Interviewer: The target is the lasso peptide biosynthesis B2 protein from Chloracidobacterium aggregatum: MLDHLDRLPVRASAGSVPPEAIAQTARAIVRRLPRFGMGECLLRSLVIYAMLRRQQRTDVSLVLGAGSLDSLGRPALHCWIEVNGQPLLETHNLGECFRVMFRHRMPGLTT

The starting binder is: SEEEEEEVDDEFIEAMYPLMIEDLDEMRKVLDDIVESLKEKGVDPEVADQLQSQAPAFYKMFKPLRKMYEKQ

Backbone model:
């Protein structure tokens, strides 16, 4: 039914592209952009989120976590993507380092 | 180049650029939703303000890519 979408990275990056490949590519792209002070992990997470949304997945969340206060009294912030409840391209110790402040579940095709 | 650096296909990178440009508004909407949710929950207002202050730069990051992409 959507076979050419599965083979055409130009239009949809079809469901045949693994989320890890998308995340690795997003990381490479973000490193090449002028970020104007925006954190790399937030920008990377937004890019990954948008690409995975094109795959019409129902198992993706964007997560913002807060860690220990830095020398200026501000919490360390980290942003990441979860697929099927698992952090994408992140270490398994995120829950030890960060408390979840916000979880945005990707709207699925559920009705 | 048999180093341990991650290999990212340059063709895949270039294929993702136009898709990212098409999705800029969606990414911005997600960022806005995060800011609004943090403000609603009464979480540290410095975090919400910092994220909100970064939002205008989001589109600026992609201006060079839009110019390059539109030439094709």
């Amino acid at each position: 039914m959507l076979d050419h979408l599965d083979r055409l990275p130009v239009r949809a990056s079809a469901g045949s592209v693994p989320p890890e490949a998308i995340a690795q590519t997003a990381r490479a792209i973000v490193r090449r952009l002028p970020r104007f002070g925006m954190g790399e992990c937030l920008l990377r997470s937004l890019v990954i989120y948008a690409m995975l949304r094109r795959q019409q997945r129902t198992d993706v969340s964007l997560v913002l976590g807060a860690g220990s206060l830095d020398s200026l009294g501000r919490p360390a912030l980290h942003c990441w993507i979860e697929v099927n409840g698992q952090p994408l391209l992140e270490t398994h110790n995120l829950g030890e380092c960060f408390r979840v402040m916000f979880r945005h579940r990707m709207p699925g095709l559920t009705t | 180049s048999e180093e341990e650096e991650e290999e990212v296909d340059d063709e895949f990178i270039e294929a993702m650029y136009p898709l990212m440009i098409e999705d800029l508004d969606e990414m911005r909407k997600v960022l806005d939703d995060i800011v609004e949710s943090l403000k609603e929950k009464g979480v540290d207002p410095e975090v919400a303000d910092q994220l909100q202050s970064q939002a205008p730069a989001f589109y600026k990051m992609f201006k060079p890519l839009r110019k390059m992409y539109e030439k094709q």

Designer: Every structure and every change in binding here is computed, not measured.

Interviewer: Is the I13L/Y17K/L19A variant predicted to bind more strongly than the starting design, our first template?

Designer: No, far more weakly. The binder's Ile13 and Tyr17 lie against the target's Ile29, and its Leu19 reaches the target's Met51 and Arg54. The variant has no reliable placement. Adding charge and removing bulk at a greasy surface could explain that, but no single edit can be blamed.

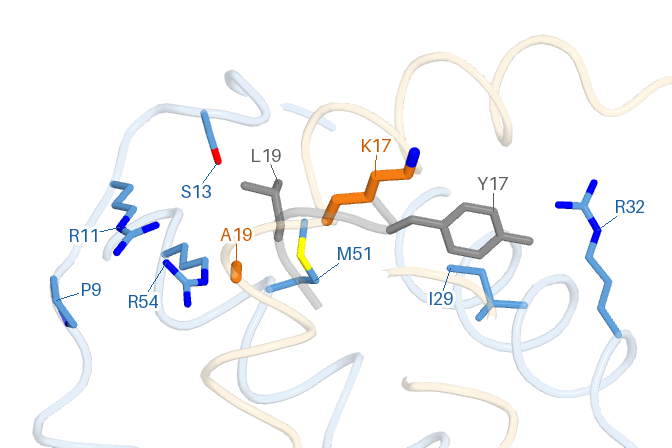
L19A and Y17K near the target's Ile29, Met51 and Arg54, with old side chains gray, new ones orange and target residues blue. In every panel, a dashed line is a polar contact in that particular model; the discussion ignores those that don't recur across predictions.

Interviewer: True or false: with E6Q/M16K/L51I, the modelled binder no longer binds as well as the template.

Designer: True, it is predicted to bind less well. Gln6 gives up a salt bridge to the target's Arg27. Met16 covers the target's Thr25, Ala26, Ile29 and Met51, whereas Lys16 holds nothing, plausibly because charge suits that patch poorly. Ile51 does meet the target's Leu64 and Leu77, but the binder as a whole moves.

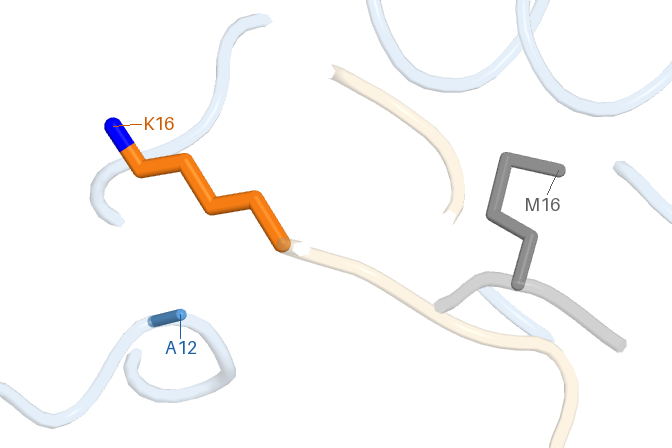
M16K near the target's Ala12, with the old binder laid onto the new pose.

Interviewer: Is predicted binding diminished in the E6D/M20F/D23Q variant?

Designer: Yes, greatly, and no trustworthy arrangement emerges. In the template, Met20 fits against the target's Ile29 and Val47, while Glu6 and Asp23 pair with the target's Arg27 and Arg54. A rigid ring may crowd that site, and glutamine cannot form a salt bridge, but both explanations are inferences.

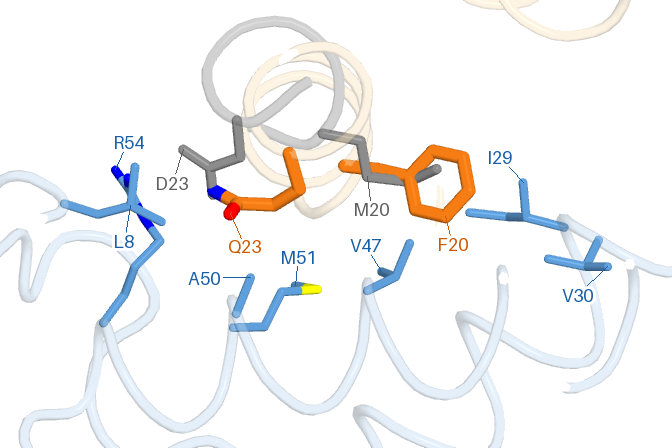
M20F and D23Q among the target's Ile29, Val47, Ala50 and Arg54.

Interviewer: After V43E, how well does this binder bind?

Designer: Probably better than before, so this becomes the template. Val43, in the binder's loop, only grazes the target's Met101, and Glu43 has no lasting partner in this model. Elsewhere, the binder's Asp23 and Leu31 pick up the target's Met51 and Met38, while its Phe58 leaves Met38. The local contacts don't explain the gain.

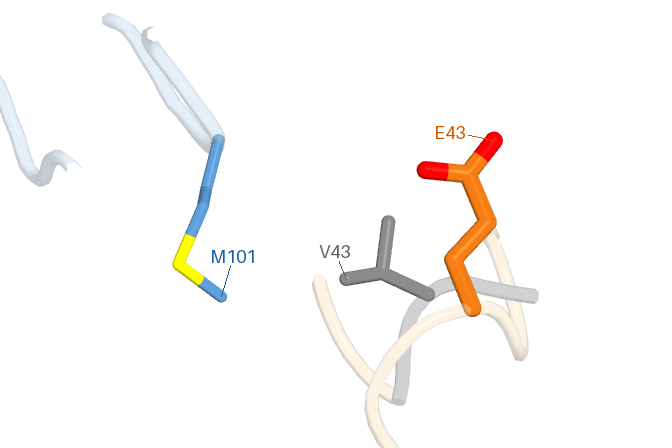
V43E beside the target's Met101.

Interviewer: Is S53R harmful or helpful to the complex?

Designer: Neither; it is predicted to be roughly neutral, and the template stays. Position 53, on the binder's second helix, has no persistent contact with the target as serine or arginine, so the added charge presumably has little to act on.

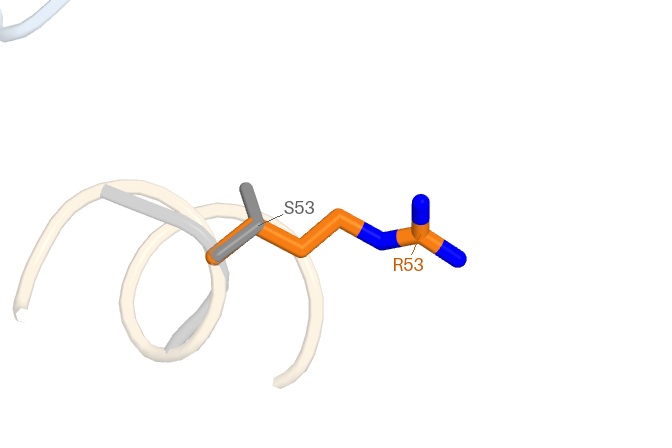
S53R, with no target residue close enough to draw.

Interviewer: Is the E14D/E26R/K41R variant a stronger binder than the template?

Designer: No, the prediction is equivalent, so it isn't kept. Arg26 trades a salt bridge with the target's Arg53 for a like charge near the target's Arg54. Position 14 stays unengaged, and Arg41 keeps the lysine's hydrogen bond to the target's Met101 backbone. The binder repositions, and new contacts, such as its Leu31 with the target's Leu42, may offset the losses.

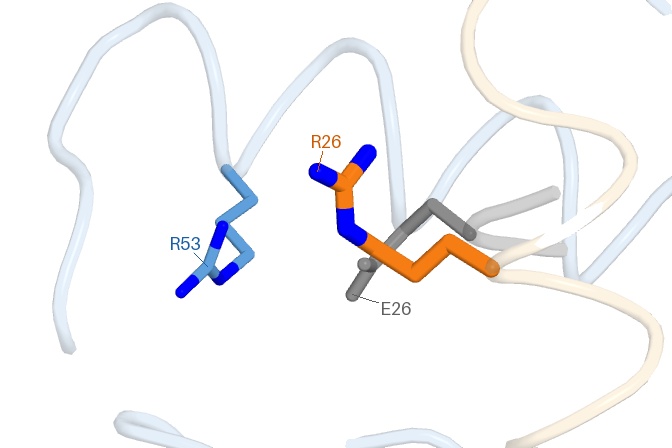
E26R beside the target's Arg53.

Interviewer: True or false: with E14K/I34T/L65Y, the binder no longer binds as well as the template.

Designer: True, it is expected to bind far less well. Position 14 remains out of contact. Thr34 still touches the target's Phe102, but is smaller and more polar than isoleucine. Tyr65 loses the leucine's hold on the target's Leu33. Poorer nonpolar packing at either site could be responsible.

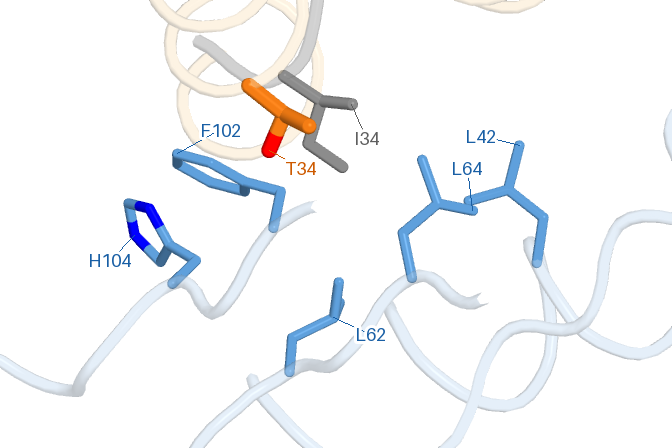
I34T near the target's Leu42, Leu62, Leu64 and Phe102.

Interviewer: Is binding diminished in the E6G/E14R/E26F variant?

Designer: No, it is predicted to be enhanced, and this is the new template. Positions 6 and 14 have no regular partner before or after. Phe26 gives up the salt bridge to the target's Arg53, but lies against that residue and its neighbors Tyr49 and Ala50. A broad ring suits a surface of aromatic, methyl and arginine groups, making it a plausible contributor, though the edit isn't isolated. The binder's Val30 and Leu38 also gain the target's His104 and Met101.

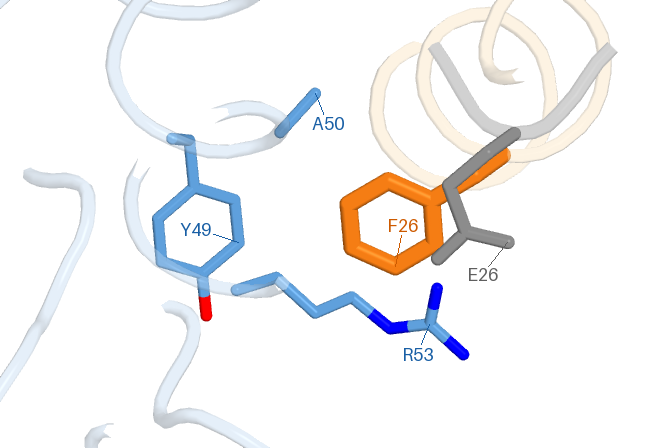
E26F with the target's Tyr49, Ala50 and Arg53.

Interviewer: After F12M/P18D/V47A, how well does this binder bind?

Designer: Probably less well than before. Met12 keeps the target's Val17 and Thr25 and swaps Ala21 for Ile22. Ala47 still meets the target's Leu77 and Met101, and position 18 stays clear of the target. With such similar contacts the cause is uncertain, though the smaller side chains may fill their sites less completely.

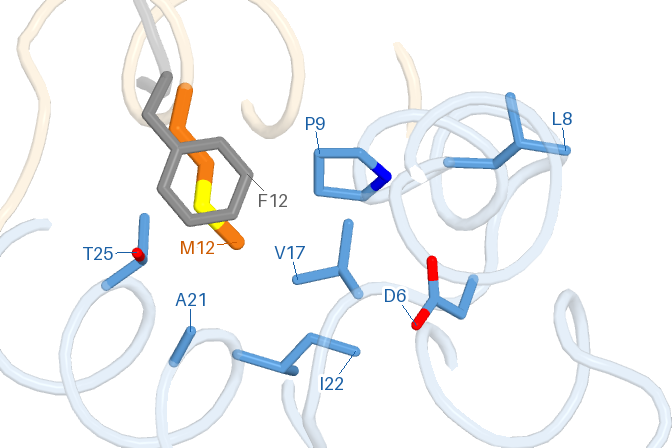
F12M near the target's Val17, Ala21, Ile22 and Thr25.

Interviewer: Is L19I/I34V/L51I harmful or helpful to the complex?

Designer: Very harmful, by prediction. Leu19 rests against the target's Met51 and Arg54; Ile19 instead touches the target's Val10, with a backbone hydrogen bond to Arg54. Val34 retains the target's Phe102, and Ile51 sits closer to the target's Leu42 and Leu64. However, the binder's Phe12 and Met16 both lose contacts. These swaps preserve hydrophobicity, so shape seems to matter too.

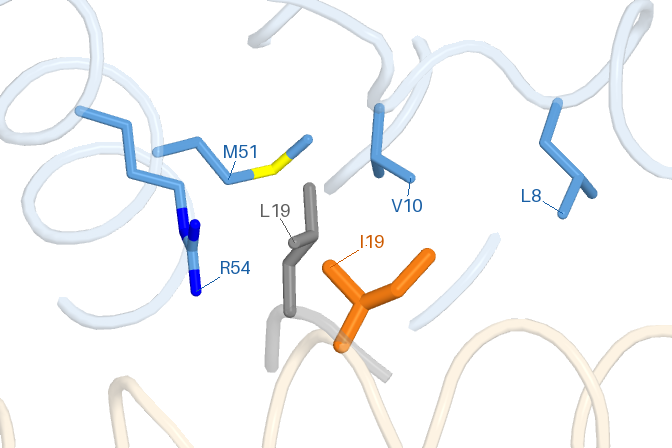
L19I near the target's Val10, Met51 and Arg54.

Interviewer: Is the I34M variant a stronger binder than the template?

Designer: No, it is computed to be equivalent, and the template stands. The longer, flexible methionine keeps the target's Phe102 and extends to its Leu42 and Leu64. The site evidently has room, but reaching more residues brings no clear benefit.

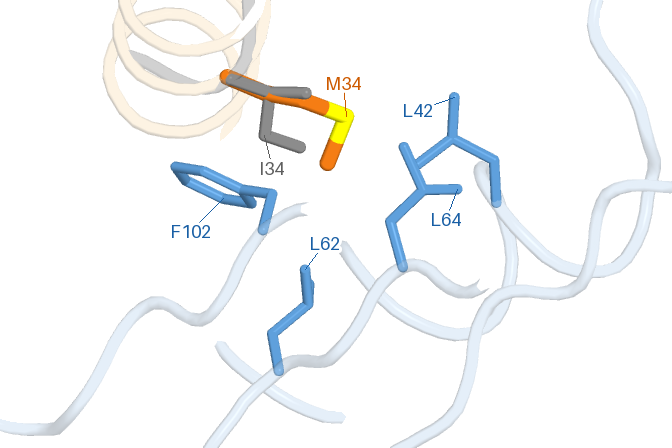
I34M with the target's Leu42, Leu64 and Phe102.

Interviewer: True or false: with D10E, the binder no longer binds as well as the template.

Designer: False; it is predicted to bind just as well, though no better, so Asp10 stays. The aspartate has no stable partner in this template, while the longer glutamate forms a salt bridge with the target's Arg32. Such pairs compete with water, which may be why this one adds so little.

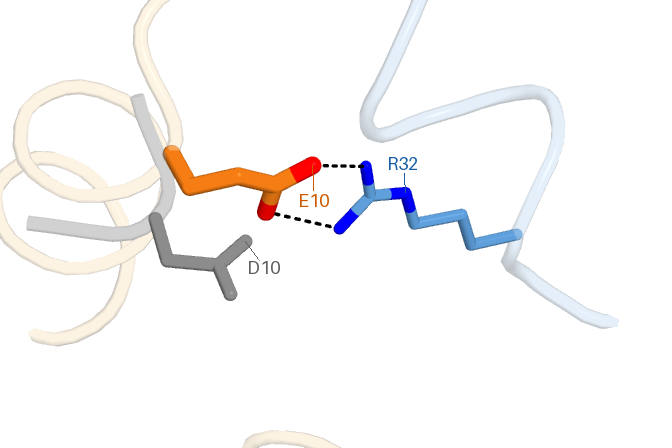
D10E beside the target's Arg32.

Interviewer: Is binding diminished in the E22R/M27E/F58M variant?

Designer: Yes, severely in the prediction, which gives no dependable complex. Glu22 pairs with the target's Arg54, which an arginine would tend to repel. Met27 sits against the target's Leu46, Val47 and Ala50, an unpromising place for an acid. Phe58 only brushes the target's Leu43 and Leu46. Their separate costs are unknown.

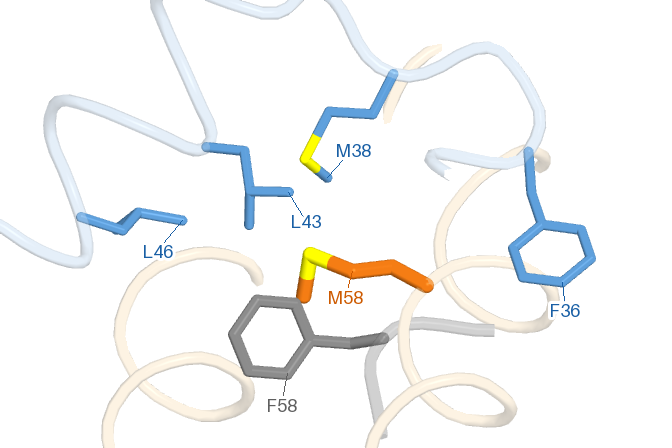
F58M near the target's Met38, Leu43 and Leu46, with the variant laid onto the earlier design's pose.

Interviewer: After F12Y/M16I/E43L, how well does this binder bind?

Designer: Probably less well than before. Tyr12 leaves the target's Val17, Ala21 and Thr25 for Pro9, and the shorter Ile16 no longer reaches the target's Ile29. In the current template, Glu43 has a salt bridge with the target's Arg99, which leucine cannot make. Any of these losses could contribute.

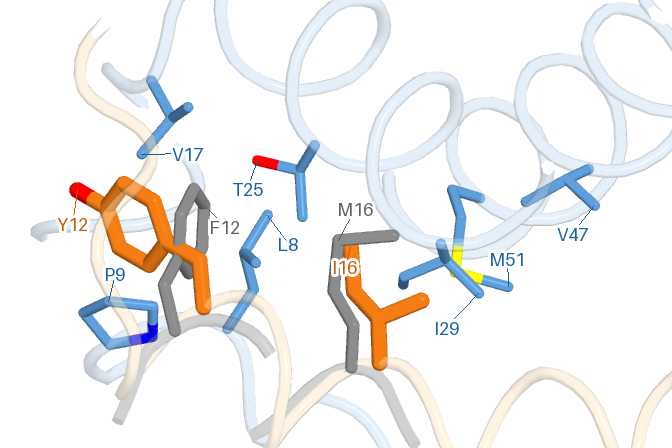
M16I and F12Y near the target's Pro9, Val17, Thr25 and Ile29.

Interviewer: Is M27W/E43D/Y69E harmful or helpful to the complex?

Designer: It is predicted to be very harmful. Trp27 keeps the target's Leu46 and finds Leu5, but loses Val47 and Ala50. Asp43 touches the target's Met101 instead of bridging to Arg99, and position 69 is unengaged either way. The binder settles differently, breaking its Glu22 bridge to the target's Arg54, perhaps because tryptophan is too bulky here.

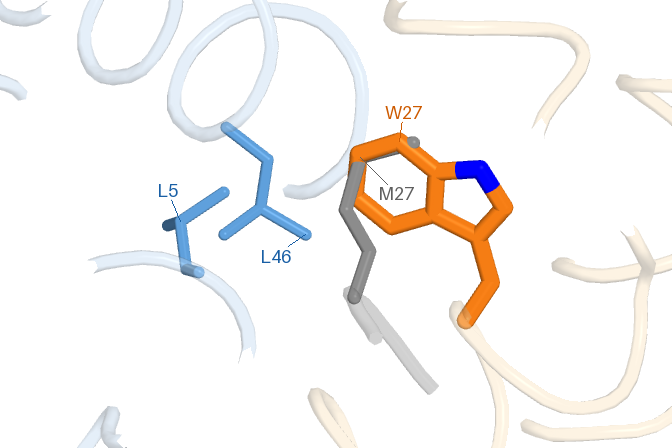
M27W with the target's Leu5 and Leu46, the old binder laid onto the new pose.

Interviewer: Is the E43S/Q54R/M61L variant a stronger binder than the template?

Designer: No, it is modelled as weaker. Ser43 lacks the bridge to the target's Arg99. Arg54 on the binder keeps the glutamine's hydrogen bond to the target's Gly37 backbone. Leu61 still meets the target's Arg35, Phe36, Met38 and Leu43 but misses Pro34. The lost acid or the shorter reach could each matter.

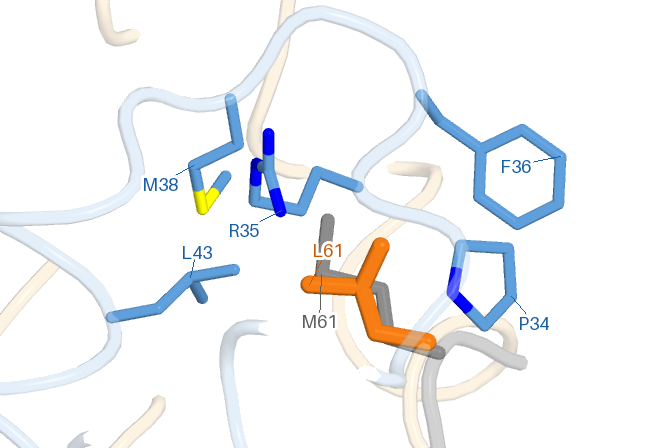
M61L with the target's Pro34, Arg35, Phe36, Met38 and Leu43.

Interviewer: Which design is best overall?

Designer: The one carrying V43E and E6G/E14R/E26F, predicted to bind far better than the start: SEEEEGEVDDEFIRAMYPLMIEDLDFMRKVLDDIVESLKEKGEDPEVADQLQSQAPAFYKMFKPLRKMYEKQ

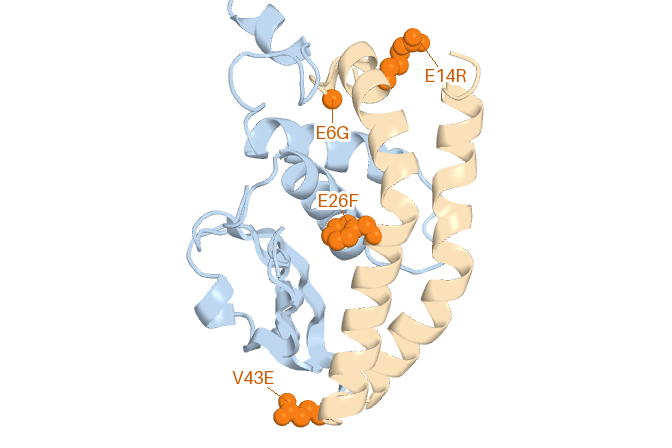
The final complex, with the target pale blue, the binder pale orange and changed side chains as orange spheres.

Interviewer: What does this target want from a binder?

Designer: The predictions favor a well-fitted nonpolar face. On the binder's first helix, that means Phe12, Ile13, Met16, Leu19, Met20 and Met27 against the target's helical surface around Thr25, Ile29, Val47 and Met51. They also favor an aromatic ring at binder position 26, over the target's Tyr49, Ala50 and Arg53, and isoleucine or methionine at 34, beside the target's Phe102. On the second helix, Val47 meets the target's Leu77 and Met101, while Met61, Phe62 and Leu65 cover the target's Leu33 to Met38 region and Leu43.

Acids suit the target's arginines: the binder's Glu22 and Asp23 face Arg54, and its Glu43 and Asp44 face Arg99. Still, an extra salt bridge need not help.

The models argue against charge in the nonpolar face, much greater bulk at binder positions 20 and 27, smaller residues at 34, and replacing Phe12, Met16, Leu19 or Glu43 even with close relatives. Most of those warnings come from combined edits, so they are firmer as a pattern than for any single position.